# Side-chain replacements in a minibinder against a large polyvalent protein associated domain-containing protein

The starting design was a 64-residue minibinder with an aspartate-rich N-terminal loop and two helices. Its target was a large polyvalent protein associated domain-containing protein, possibly a single domain of it. All structures and binding outcomes were computed, and none was measured.

Target: MAQAIITKFVNPTATRNPRVKATGWNGSLTITWRDDLGVYGNHRAAAEELIKKFNARAGVEFEIVAGGELPDQSGYAFIVA

Starting design: MDDDDDDDDDDDDVDEEELYEMFRQLVQLLNYNGNPETQKLYVEAIRDLLEFLEERRRRRRRKS

Predicted complex (target, then binder):
Amino acid sequence: MAQAIITKFVNPTATRNPRVKATGWNGSLTITWRDDLGVYGNHRAAAEELIKKFNARAGVEFEIVAGGELPDQSGYAFIVA
Amino acid sequence: MDDDDDDDDDDDDVDEEELYEMFRQLVQLLNYNGNPETQKLYVEAIRDLLEFLEERRRRRRRKS
């Protein structure tokens, strides 16, 4: 049916660049921040990578059908179907 | 040089606390958005998330 992916900015450390973590119901991943993508672009890219991982594992073709920034500005949510 | 071994970017198991936070965030989005088509998607995602959480909780009890 529909699934949700939440993306959050991950602060850099002394040894790590900024990242975005995409979390779904059955897994999560991070991507390294790309300055040329902008804020929304980085969050969408993280969600797309998680969707690609899920699609490959399950043999399906899910895609983002809705999304938006969380009202408290902590990250983004994407609905996948 | 060194990768953080506490990195969870390839985790196949999402914590129950993270799932409850997702639920809270989806409810915020539902209250924010007035588009009926989008609201339907959020409601469906919330329902599916709750069922997923209940299924995990049932598995925990049966495992004991």

The binder's loop ran along the target strand containing Ser28 and formed salt bridges with target Arg16, Lys53 and Arg57. Helix 1 crossed the target's sheet, with binder Met22 against target Ile6, Thr23, Gly24 and Trp25, and ended near target Pro71. Helix 2 covered target Ala2, Val65 and Ile79. Binder Leu19, Leu49 and Phe52 also gathered around target Trp25.

## Step 1: L41I, Y42F, A45V

L41I, Y42F and A45V altered helix 2, where Leu41 touched target Val65, Tyr42 touched target Ile79, and Ala45 touched target Ala2. The predicted outcome was a complex of about unchanged stability, and the starting design was kept. Ile41 and Phe42 met target Ile79, while Val45 reached target Ala2, Gln3, Ala4 and Trp25. The loss of binder Asp48's hydrogen bond to the target backbone may have offset this extra packing.

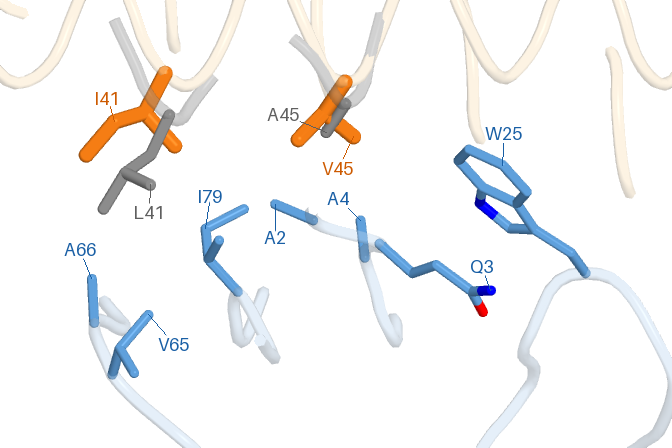
A45V and L41I near target Ala2, Trp25 and Ile79, with old side chains gray, new ones orange and target residues blue. In every panel, a dashed line is a polar contact in that particular model; the text follows the consensus of the predictions, so the two can differ.

## Step 2: D8G, D9P, D12N, R62A

Before D8G, D9P, D12N and R62A, binder Asp8 grazed target Ser28, Asp9 bonded backbone to backbone with target Leu29, Asp12 paired with target Lys53 and Arg57, and Arg62 was free. As a result of the replacements, predicted affinity roughly held, and they were not retained. Of the new residues, only Asn12 touched the target, lightly, suggesting that these loop bonds contributed little.

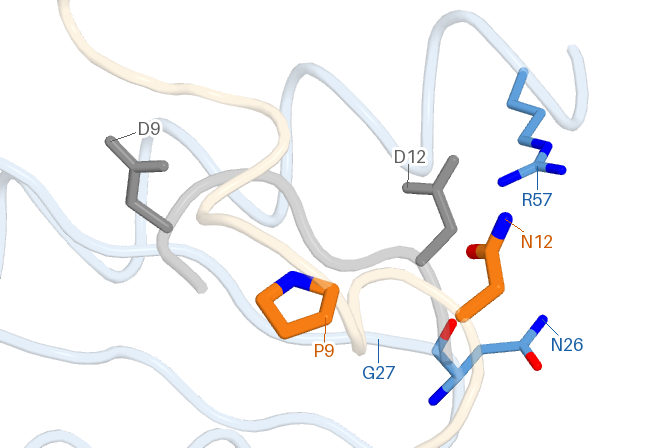
D9P and D12N near target Asn26, Gly27 and Arg57, with the old binder laid onto the new pose.

## Step 3: D7W, D12G, L19R, M22E

D7W and D12G changed loop residues near target Arg16 and Lys53, respectively, while L19R and M22E changed helix 1 residues resting on target Trp25. With these replacements, the complex was expected to be far less stable, and the variant was dropped. It could not be placed reliably. Putting charges into a largely nonpolar contact was the likeliest cause.

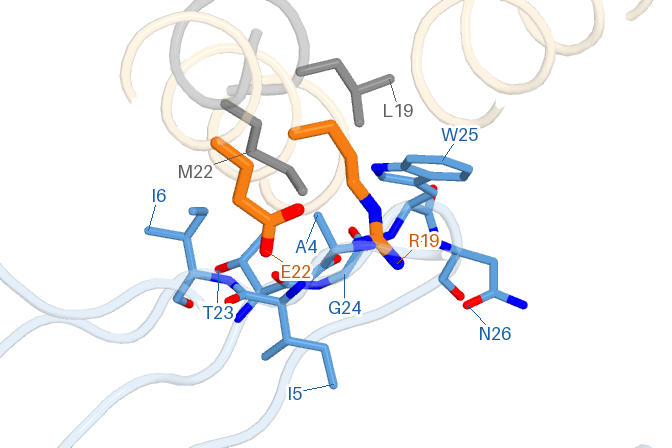
M22E and L19R laid onto the earlier pose near target Ile6, Thr23 and Trp25.

## Step 4: D4H, A45L, L49I

D4H removed the partner of target Arg16, while A45L and L49I changed residues against target Ala2 and Trp25, respectively. The variant was predicted to bind far more weakly than the best design so far and was discarded. Its pose was uncertain. Position 45 had accommodated valine, but leucine may have been too long, and β-branched Ile49 may have fitted the indole poorly.

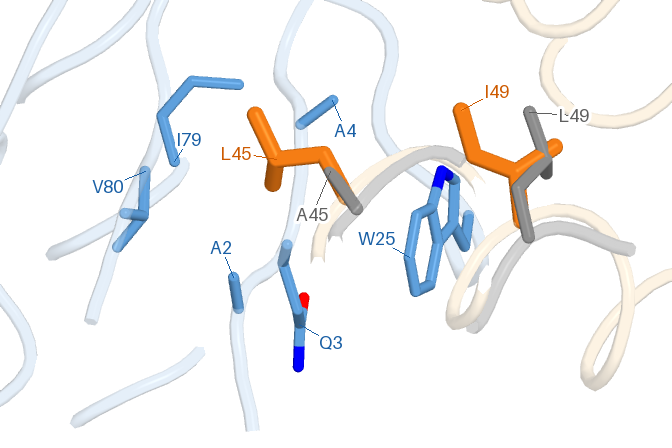
A45L and L49I laid onto the earlier pose near target Ala2, Trp25 and Ile79.

## Step 5: D7E, D48L, L49F

D7E, D48L and L49F replaced Asp7, which brushed target Arg16, Asp48, which hydrogen-bonded to the backbone of target Ala2, and Leu49, beside target Trp25. Incorporating them sharply reduced predicted affinity, so they were rejected. No dependable pose emerged. Leucine cannot make the side-chain hydrogen bond of Asp48, and phenylalanine may have crowded the tryptophan.

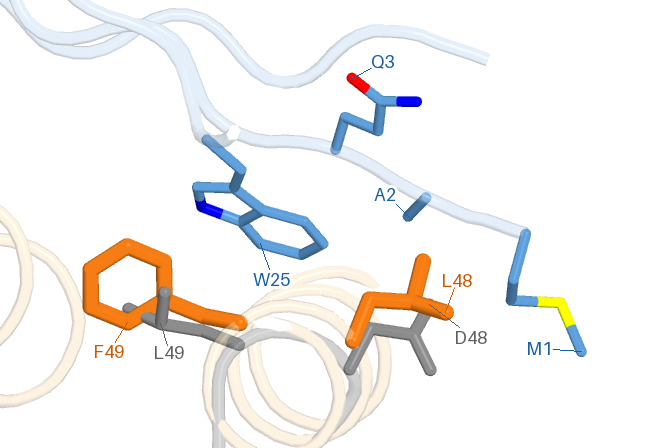
D48L and L49F laid onto the earlier pose near target Met1, Ala2 and Trp25.

## Step 6: D9Y, Q28I, A45G

D9Y, Q28I and A45G changed residues lying against target Thr30, Pro71 and Ala2, respectively. The prediction placed the variant below the best design so far, and it was set aside. Its placement was unresolved. Glycine at position 45 may have both loosened helix 2 and left a gap, though the other replacements could have contributed.

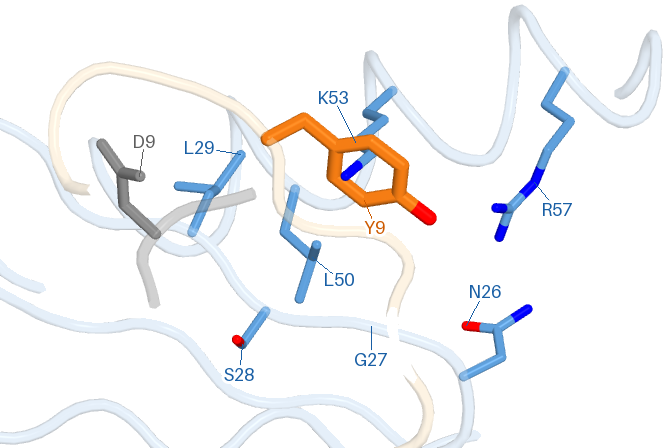
D9Y laid onto the earlier pose near target Ser28, Leu29 and Lys53.

## Step 7: E18Q, M22L, Q28N, F52L

E18Q neutralized the partner of target Lys21, and M22L changed the residue spanning target Ile6 to Trp25. Q28N and F52L shortened side chains on target Pro71 and Trp25, respectively. The computed outcome was a strongly destabilized complex, and none was kept. There was no trustworthy pose. Branched leucine may not have lain across the sheet as flexible methionine did, and the lost charge pair may have added to the cost.

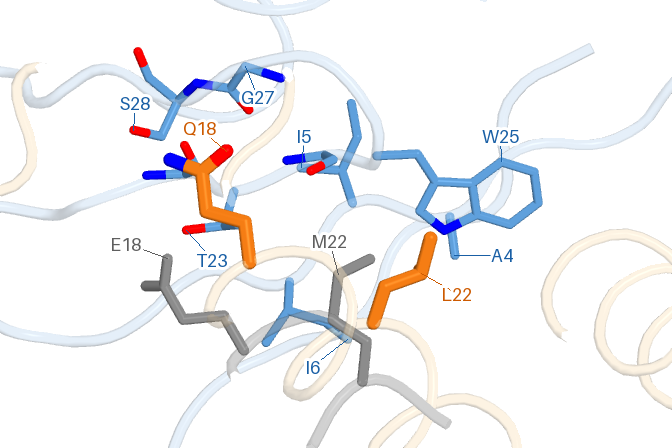
M22L and E18Q laid onto the earlier pose near target Ile6, Thr23 and Trp25.

## Step 8: D9P, D11N, E21Q, E44L

D9P and D11N altered residues whose backbones bonded to target Leu29 and Ser28. E21Q and E44L altered light contacts with target Lys8 and Ala2, respectively. Predicted affinity stayed about the same as a result, and the starting design remained in use. Pro9 and Gln21 had no lasting contact, while Asn11 and Leu44 only skimmed the target. These loop bonds again appeared dispensable.

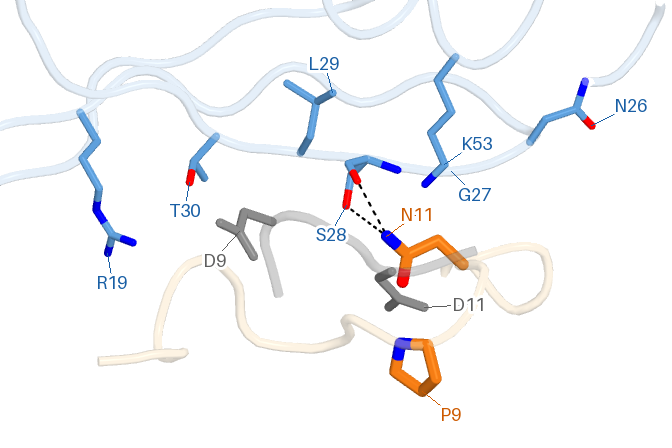
D11N and D9P near target Ser28, Leu29 and Thr30.

## Step 9: V14I, Q25A, L29A, A45S

V14I enlarged a residue on target Thr23 and Gly27, Q25A and L29A trimmed residues on target Leu70, and A45S added a hydroxyl beside target Ala2. The complex was expected to be about as stable as before, and the replacements were not adopted. Ile14 shifted to target Trp25, and binder Ser45 and Tyr42 gained hydrogen bonds to the target backbone. Weaker contacts from binder Asp11, Asp12, Leu19 and Ala29 may have cancelled those gains.

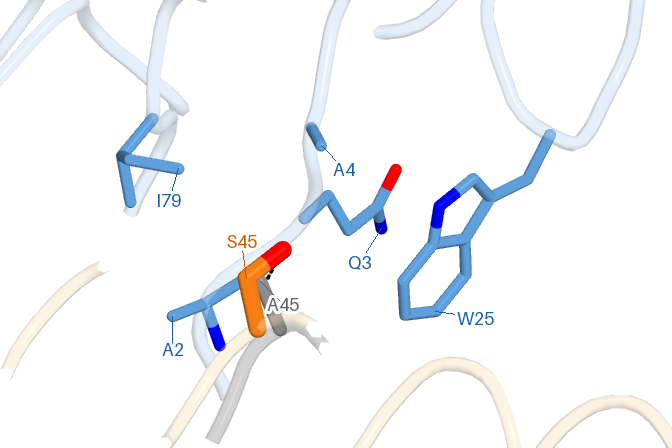
A45S near target Ala2, Gln3 and Ala4.

## Step 10: D10N, D11E, V14A, L41F

D10N and D11E changed residues alongside target Ser28, V14A shortened the side chain on target Thr23 and Gly27, and L41F enlarged the one on target Val65. This variant was a weaker predicted binder than the best design so far and was dropped. It had no reliable pose. Alanine may have been too small to anchor the loop, or phenylalanine too bulky for position 41.

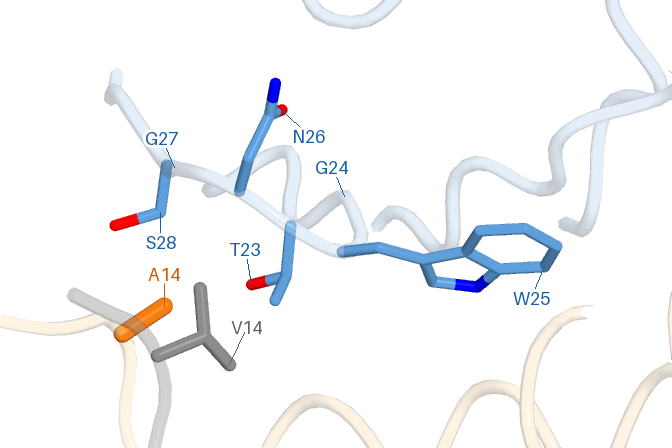
V14A laid onto the earlier pose near target Thr23 and Gly27.

## Step 11: D11L, E18K, L26K

D11L, E18K and L26K replaced residues that met target Ser28, Lys21 and Ala4, respectively. Incorporating them was predicted to reduce affinity greatly, and they were discarded. The pose was undetermined. Lys18 would have faced a like charge, and Lys26 would have brought a charge into nonpolar packing, so either could explain the loss.

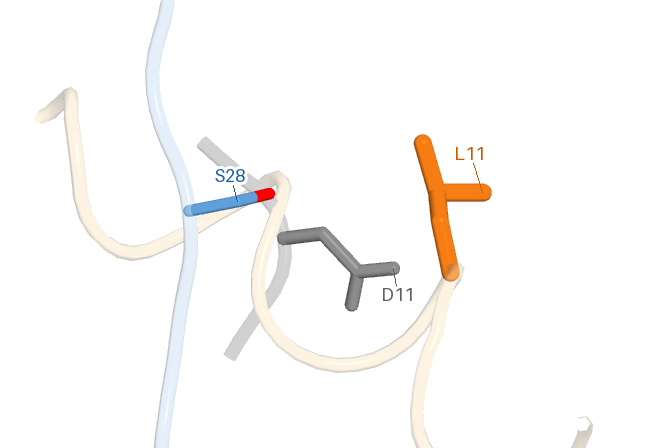
D11L laid onto the earlier pose beside target Ser28.

## Step 12: M1S, Q25D, F52H

M1S changed the free N-terminus, Q25D a residue on target Ile6 and Leu70, and F52H a ring against target Trp25. The prediction placed the variant above the best design so far, and all three were carried forward. Ser1 stayed free. Asp25 formed a salt bridge with target Lys8, despite the nearby negative charge of target Asp72. His52 kept the ring contact and hydrogen-bonded to the backbone of target Trp25. Either new polar interaction could have produced the gain.

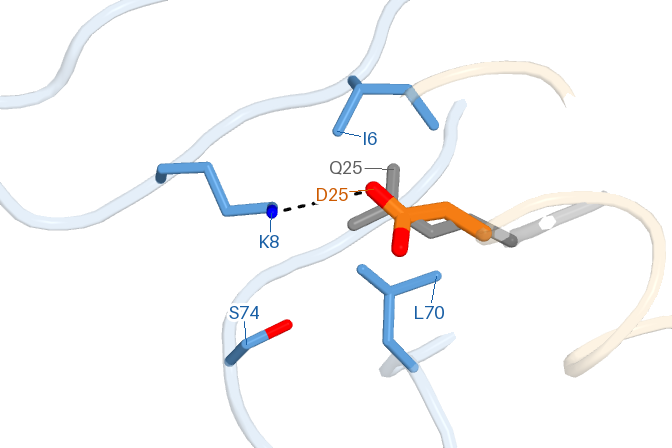
Q25D near target Ile6, Lys8 and Leu70.

## Step 13: V14P, Q28E, Y42L, D48N

V14P, Q28E and Y42L changed residues on target Thr23, Pro71 and Ile79, respectively. D48N changed one that now only grazed target Met1, Ala2 and Trp25. The modelled outcome was a more stable complex, and this variant became the best design so far. Pro14 moved to target Trp25 and Asn26, while Glu28 and Leu42 kept the previous partners. Asn48 restored the hydrogen bond to the backbone of target Ala2, binder Glu44 settled on that residue, and His52 bonded to target Gln3. A closer fit along the target's N-terminus probably helped.

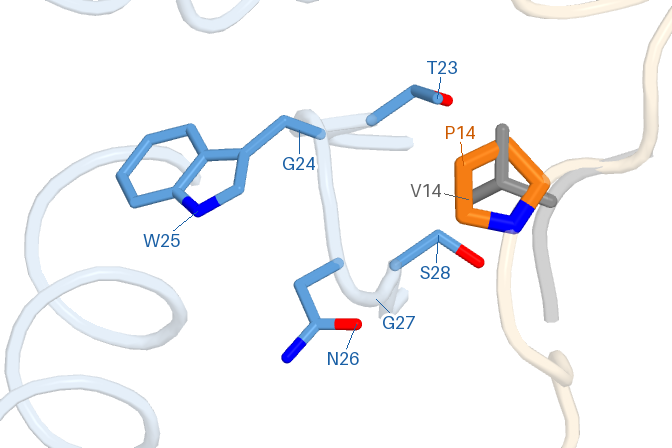
V14P near target Thr23, Trp25 and Asn26.

## Step 14: D5E, D13E, P14V, T38F

D5E lengthened a free residue, D13E one that brushed target Asn26, and P14V replaced the proline on target Trp25 and Asn26. T38F enlarged a residue just reaching target Ala66 and Ile79. As a result, predicted affinity increased, and the set was retained. Phe38 covered target Ala66, Gly67 and Gly68, where the lack of large side chains plausibly suited a flat ring. Val14 returned to target Thr23 and Gly27, and binder Asp12 and Leu19 regained their original partners, although Leu42 lost target Ile79 and His52 lost target Gln3.

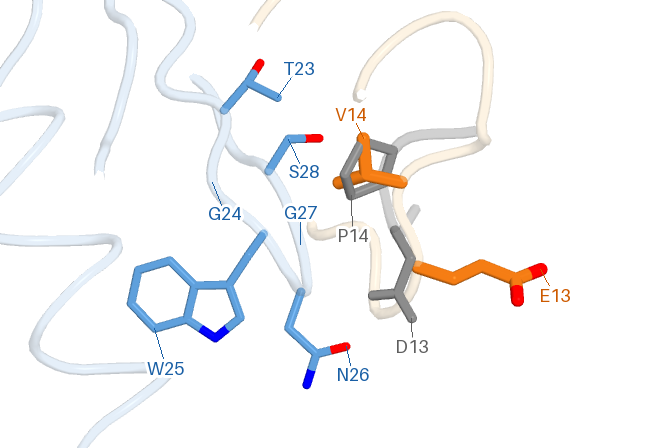
P14V and D13E near target Thr23, Asn26 and Gly27.

## Step 15: D4V, D12G, L50A, S64Q

D12G removed the salt bridges to target Lys53 and Arg57, while D4V, L50A and S64Q changed residues then lacking stable contacts. With these replacements, the complex was expected to be more stable, and they were carried forward. Gly12 took over binder Asp11's backbone hydrogen bond to target Ser28, perhaps through greater flexibility, while binder Asp8 lost a salt bridge to target Arg19. The loss in step 3, which also included D12G, therefore probably arose from its other replacements.

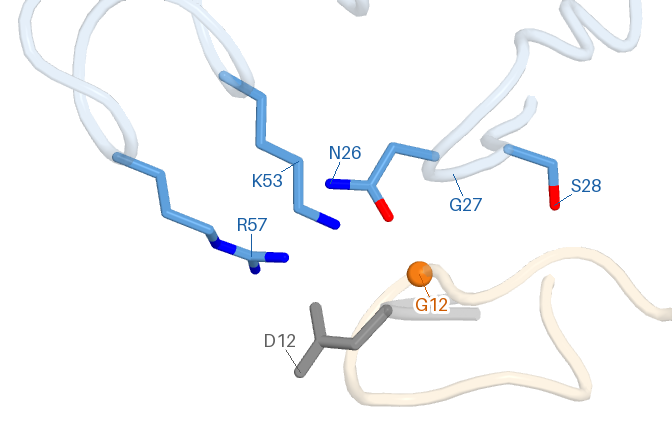
D12G near target Ser28, Lys53 and Arg57.

## Step 16: Y20E, F23L, V43I, K63A

Y20E, F23L, V43I and K63A replaced helical residues with no lasting target contact. The variant was predicted to bind more strongly than the best design so far and succeeded it. The new side chains also stayed clear, but binder Asp6, Glu21 and Leu49 engaged target Arg16, Lys8 and Trp25, respectively. The effect was presumably indirect, perhaps through helix packing or overall charge.

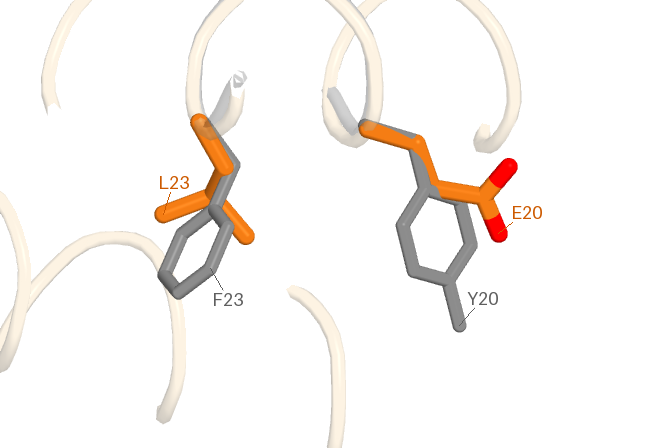
Y20E and F23L, with no target residue close enough to be drawn.

## Step 17: D11E, E21K, L41I, R56K

E21K reversed the charge paired with target Lys8, and L41I reshaped a residue on target Ile79. D11E and R56K changed light contacts near target Ser28 and Trp25, respectively. Incorporating them left predicted affinity essentially unaltered, and they were not kept. Lys21 and Lys56 disengaged, while Ile41 added target Ala2. Small packing gains may have balanced the lost salt bridge.

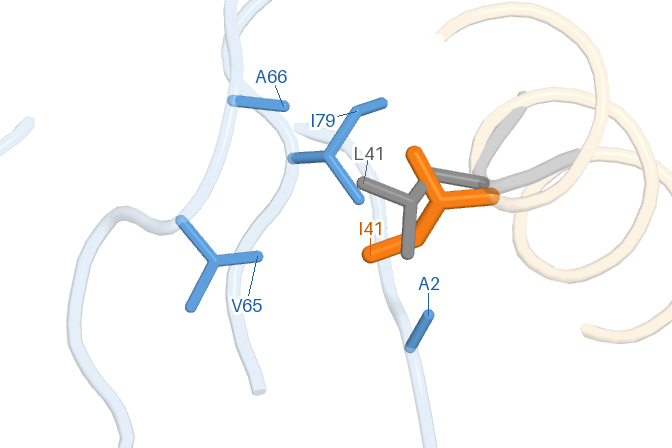
L41I near target Ala2, Val65 and Ile79.

## The final design

The best design overall came from step 16 and accumulated the replacements of steps 12 to 16, with position 14 back at valine. It ranked far above the start in predicted binding, and its interface was modelled with confidence.

Final design: SDDVEDDDDDDGEVDEEELEEMLRDLVELLNYNGNPEFQKLLIEAIRNLAEHLEERRRRRRRAQ

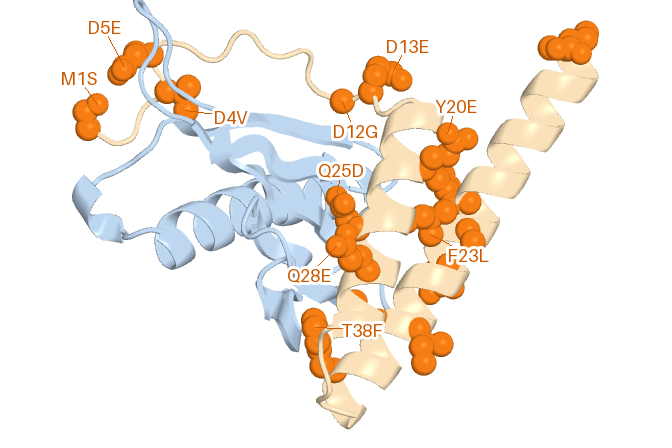
The final complex, with the target pale blue, the binder pale orange and side chains that differ from the start as orange spheres.

## What the predictions favored

The predictions favored a nonpolar center over the target's sheet and Trp25, formed by binder Leu19, Met22, Leu26 and Leu49, with Val14 alongside. Every variant that altered one of those four helical residues was predicted to bind far more weakly, even with conservative replacements. Because replacements always came in groups, individual contributions remained inferences.

Around this center, the favored binder had acids at positions 18 and 25 facing target Lys21 and Lys8, and hydrogen-bonding side chains, Asn48 and His52, reaching the backbone of target Ala2 and Trp25. Phe38 covered the target's glycine-rich strand, leucine or isoleucine at position 41 met target Ile79, and Glu28, Leu29 and Tyr32 lay against target Pro71. Position 45 tolerated alanine, serine or valine. The loop's individual salt bridges appeared to matter less, and glycine was accommodated at position 12.

The predictions argued against charges in the nonpolar center, loss of the acid at position 18, leucine at positions 48 or 52, and either glycine or leucine at position 45.